The target is a NUDIX hydrolase from Listeria.

Target sequence: MKRSIHVQAFVYNEKKDEILIVRNRNLAWAFPGGHVEANQTMEEALASIVKEQTNIDIEIESILHCKERRATWEHVCTFVFRAKPVGEMIATSSDDNIFRVKWIPIPLADDLLPIDQLSLNELVRSEGVLYENYT

Starting nanobody sequence: QLQLVETGGGLVKPGGSLRLSCVVSGFTVNSSWMAWVRQAPGKELEWVSDIIAAIGDIYYADSVKGRFTISTDNAKNTLYLQMSSLKPEDTAVYYCARVESIDGQLYAYWGQGTQVTVSS

All structures here are computed, and every effect on binding is a prediction rather than a measurement.

With D57W installed, the nanobody is predicted to be a far weaker binder than the starting design, which remains the reference. In the binder's CDR2 loop, Asp57 lies against the target's Arg100 and Lys102 and forms salt bridges with them. Tryptophan removes the negative charge and adds a large ring, and either could be the problem. The variant has no reliable modelled pose, so its new contacts are unknown.

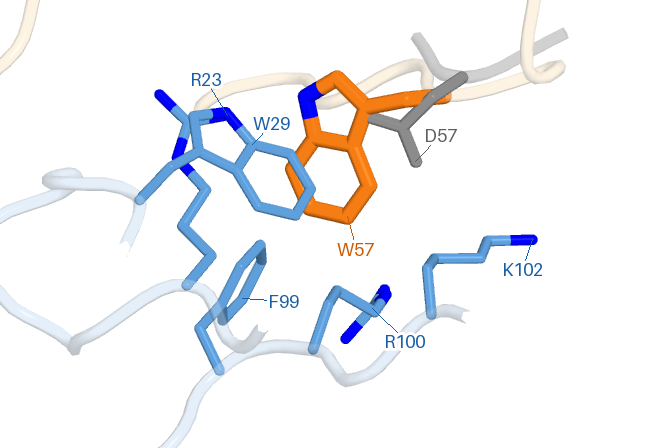
D57W, with the old side chain in gray, the new one in orange, and target Arg23, Trp29, Phe99, Arg100 and Lys102 in blue. Each close-up shows one of several predicted models, with close polar atoms joined by dashes; the discussion ignores those that don't recur across predictions.

The next trial evaluates D57Y, which badly hurts predicted binding and is dropped. Again, the binder cannot be placed with confidence. Tyrosine's hydroxyl can form hydrogen bonds, but it cannot replace aspartate's charge beside target Arg100 and Lys102. Both aromatic changes suggest that this basic patch prefers a small, acidic partner.

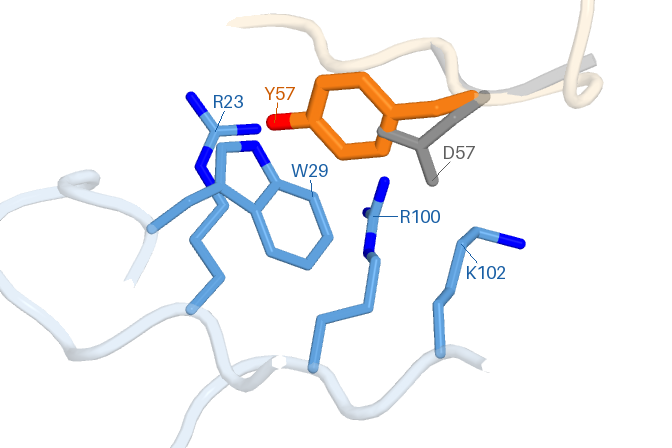
D57Y laid onto the earlier design's pose, with target Arg23, Trp29, Arg100 and Lys102.

Given E100R, the variant is expected to surpass the reference by a wide margin. In CDR3, the binder's Glu100 only grazes target Pro114, whereas arginine rests against it. Nearby, binder Arg98 gains a salt bridge to target Asp111. The longer side chain probably covers the proline ring better, and trading a negative charge for a positive one may suit the area around that aspartate. The E100R variant becomes the reference.

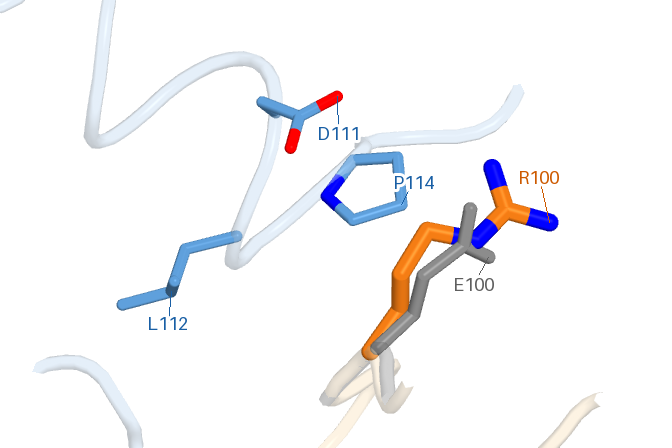
E100R, shown with target Asp111, Leu112 and Pro114.

Computed binding by the S32N variant resembles that of the reference. Serine and asparagine are both small and polar, and at this CDR1 position either makes only glancing contact with target Asp111. The salt bridge from binder Arg98 to that aspartate disappears, and the contacts do not explain why this carries no clear cost. The reference keeps Ser32.

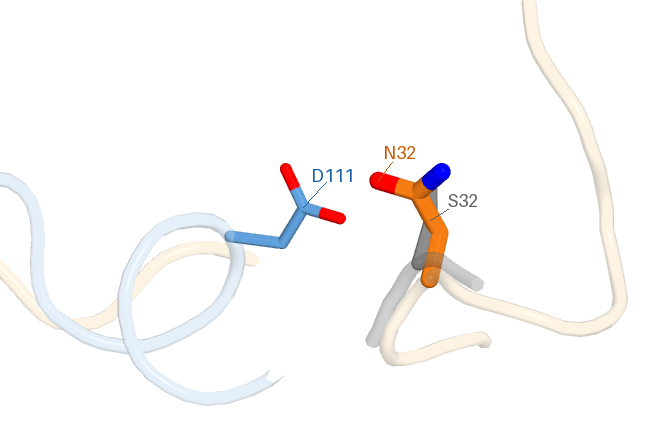
S32N, shown with target Asp111.

For L106H, the predicted outcome is a loss of affinity. Leu106 in CDR3 sits against target Ala28, while the more polar histidine lies against Leu27 instead. The loop's other contacts shift too. Binder Ser101 gives up its hydrogen bonds to the backbone of target Trp29 and Leu112, and binder Ile102 leaves Pro114. In exchange, Ser101 meets target Pro114 and bonds to the backbone of Ile115, which binder Arg100 also touches. The exchange apparently does not pay, and leucine stays.

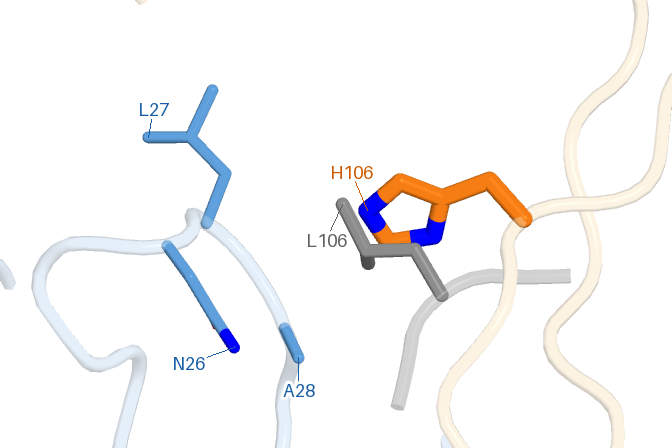
L106H, shown with target Asn26, Leu27 and Ala28.

With S101L, the binder's modelled hold on the target loosens sharply. Ser101 in CDR3 hydrogen-bonds to the backbone of target Trp29, while its own backbone pairs with that of target Leu112. Leucine has no hydroxyl and is probably too bulky to sit so close to the target's main chain, although no trustworthy pose emerges to confirm this. The change is discarded.

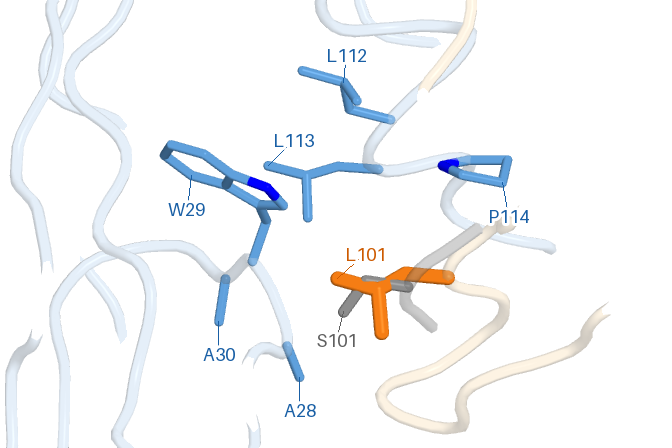
S101L, shown with target Ala28, Trp29, Ala30, Leu112, Leu113 and Pro114.

With I55Q in place, the nanobody is expected to be a poorer binder. Ile55 in CDR2 nestles against the target's hydrophobic Ile104 and Leu108. Glutamine keeps those neighbours, reaches target Lys102 and Pro105, and adds a backbone hydrogen bond to Lys102. More contacts need not be better contacts: a polar amide likely gives up favorable interactions with water to lie on this greasy patch. Ile55 is retained.

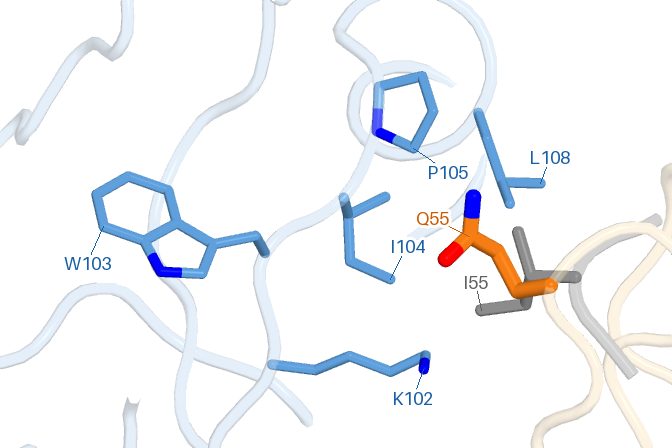
I55Q, shown with target Lys102, Trp103, Ile104, Pro105 and Leu108.

Another trial evaluates D50Y, which greatly weakens computed binding. Asp50 in CDR2 forms a salt bridge with target Arg23. Tyrosine cannot supply that charge pairing, and its ring may crowd the site. As at binder position 57, replacing an aspartate with an aromatic residue leaves no dependable pose, and the aspartate stays.

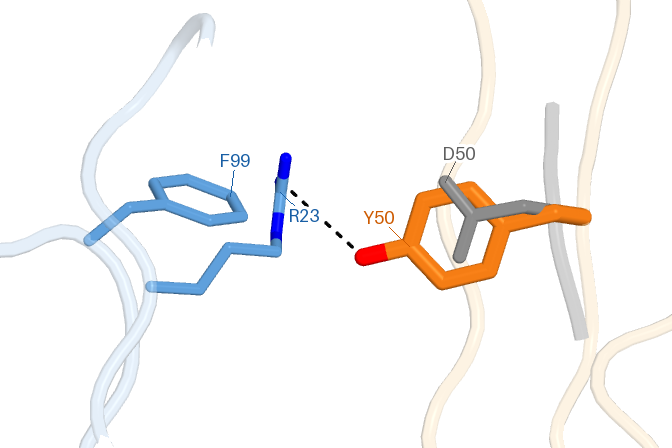
D50Y, shown with target Arg23 and Phe99.

Given Y59Q, the variant is expected to fall far short of the reference. Tyr59 in CDR2 presses against target Leu27 and Phe99. Glutamine still touches Phe99 and gains a hydrogen bond to target Arg100, but it loses Leu27, and the neighbouring binder Ile58 loses its backbone hydrogen bond to that same arginine. The broad ring seems both to cover hydrophobic surface and to keep the adjacent backbone in position. Tyr59 is kept.

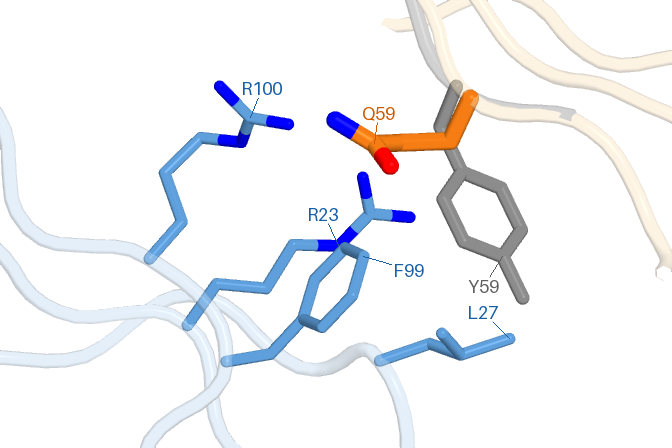
Y59Q, shown with target Arg23, Leu27, Phe99 and Arg100.

Predicted binding by the G104M variant trails that of the reference. Gly104 in CDR3 only brushes target Asn26 and Ala28, and methionine makes similarly faint contact with target Ile115. Elsewhere, binder Ile102 moves from target Pro114 to Ala28, and Ser101 loses its hydrogen bonds to target Trp29 and Leu112. Glycine may permit a loop shape that a larger residue disturbs, and it remains in the reference.

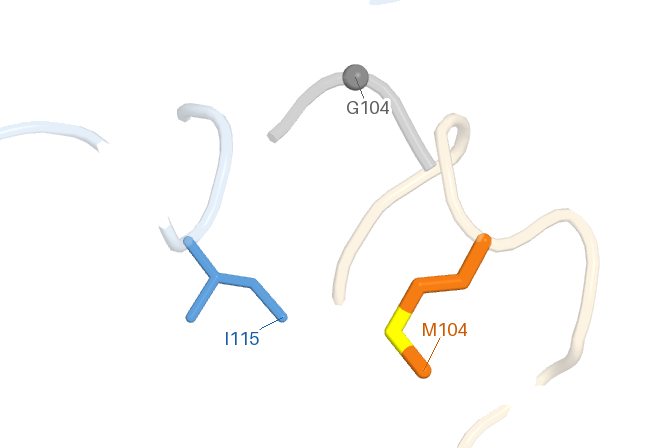
G104M, with the old binder laid onto the new pose and target Ile115 drawn.

For R98L, the prediction is lower affinity. Arg98 in CDR3 makes the salt bridge to target Asp111 that appears with E100R, while the shorter, uncharged leucine finds no lasting contact with the target. Losing the bridge is a plausible cause, but S32N loses it with little effect, so arginine may also contribute through its overall charge or by supporting the loop. The change is not carried forward.

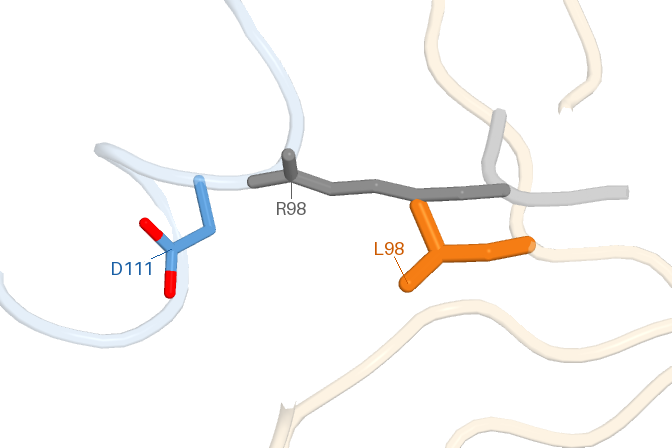
R98L, shown with target Asp111.

With I102F, the binder's predicted hold is essentially unchanged. Ile102 in CDR3 leans on target Pro114, whereas phenylalanine lies against Asp116. Binder Ser101 loses its hydrogen bonds to target Trp29 and Leu112, and binder Asp103 loses its salt bridge to Lys67. In return, Ser101 and Asp103 make backbone hydrogen bonds to target Ile115 and Asp116, respectively, and binder Arg100 contacts Ile115. The gains and losses appear to cancel, and the reference keeps Ile102.

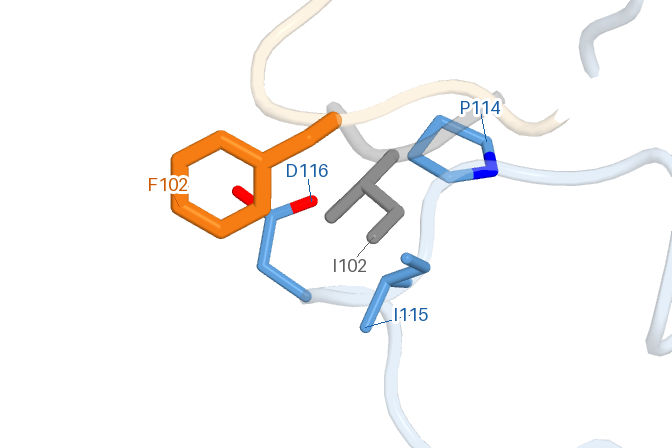
I102F, with the old binder laid onto the new pose and target Pro114, Ile115 and Asp116 drawn.

With W33Y installed, the nanobody is predicted to be an inferior binder. Trp33 in CDR1 fits against target Arg23, Trp29 and Leu112. Tyrosine keeps these contacts and adds a hydrogen bond to Arg23, while binder Leu106 picks up target Leu27. The contacts alone do not explain the decline, though tryptophan's larger ring system may fill the space better. Trp33 stays.

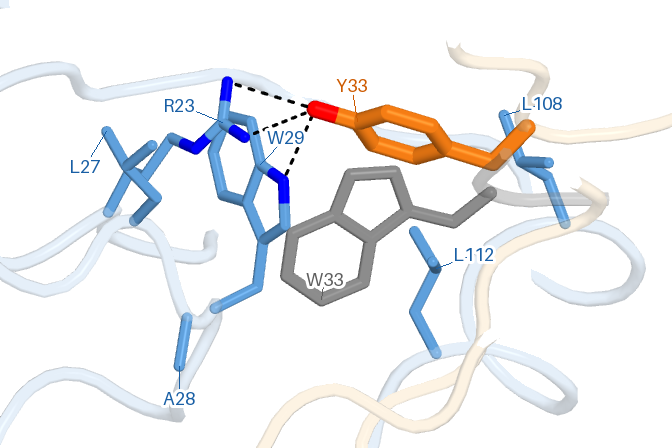
W33Y, shown with target Arg23, Leu27, Ala28, Trp29, Leu108 and Leu112.

The next trial evaluates S31D, which helps predicted binding. This CDR1 position lies at the edge of the interface, where serine and aspartate alike only skim target Leu108 and Asp111. No new contact accounts for the gain, and an acid near another acid is not an obvious match. S31D joins E100R in the reference.

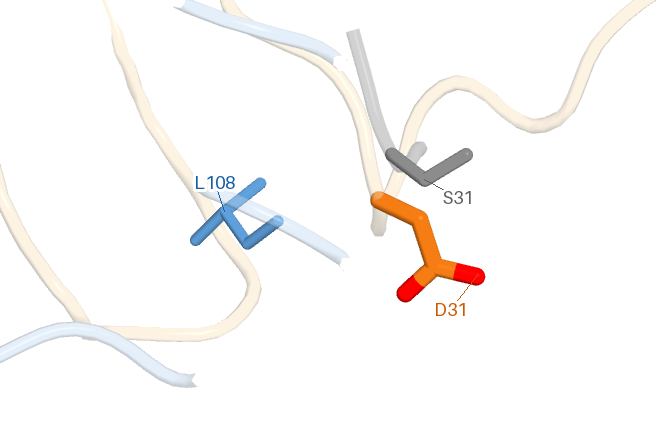
S31D, shown with target Leu108.

Given L106R, the variant is expected to fall far below the new reference. In that reference, Leu106 of CDR3 covers target Leu27 and Ala28. Arginine instead brings a positive charge close to target Arg23. Binder Trp47 loses target Leu27, Asp57 loses its salt bridge to target Lys102, and Ser101 loses its bond to target Trp29. New salt bridges link binder Asp57 to target Arg23 and binder Arg100 to target Asp111, but binder Asp103 ends up near the target's similarly charged Asp116. Repulsion probably compounds the lost hydrophobic contact, and together with L106H this suggests that the position needs a nonpolar side chain. The change is dropped.

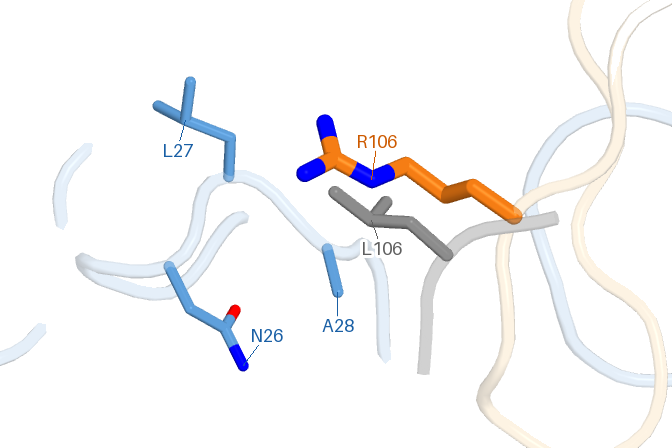
L106R, shown with target Asn26, Leu27 and Ala28.

The best design overall is S31D+E100R. It is predicted to bind far better than the starting nanobody, with moderate confidence in the modelled interface.

Final sequence: QLQLVETGGGLVKPGGSLRLSCVVSGFTVNDSWMAWVRQAPGKELEWVSDIIAAIGDIYYADSVKGRFTISTDNAKNTLYLQMSSLKPEDTAVYYCARVRSIDGQLYAYWGQGTQVTVSS

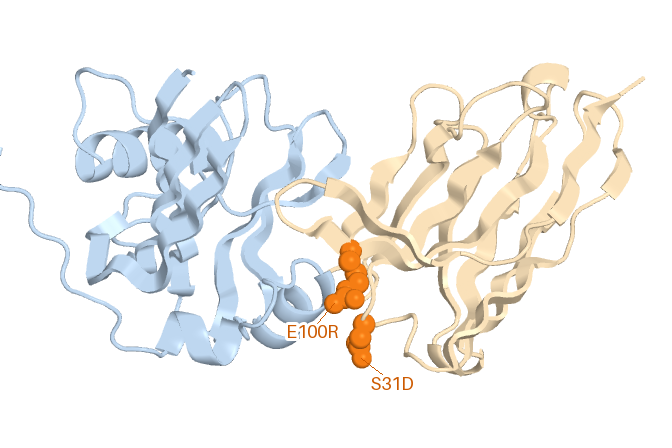
The whole final complex, with the target in pale blue, the binder in pale orange, and the side chains changed by S31D+E100R as orange spheres.

The predictions favor a binder that matches this target's charges locally. That means small acidic residues at binder positions 50 and 57, facing target Arg23, Arg100 and Lys102, and arginines at binder positions 98 and 100, by target Asp111 and Pro114. Aspartate is also favored at position 31, for reasons the contacts leave open.

The target's hydrophobic surface is best served by aromatic and nonpolar partners: binder Trp33 against target Trp29 and Leu112, Ile55 against target Ile104, Tyr59 against target Leu27 and Phe99, and Leu106 against target Leu27 and Ala28. In CDR3, the small Ser101 and Gly104 appear to let the loop hydrogen-bond to the target's backbone. Binder position 32 tolerates asparagine and position 102 tolerates phenylalanine, with no clear gain.

The predictions argue against aromatic rings in place of Asp50 or Asp57, extra bulk at 101 or 104, leucine at 98, and a smaller ring at 33. They also disfavor trading the hydrophobic contacts at 55, 59 and 106 for polar or charged side chains, even when the trade brings a new hydrogen bond.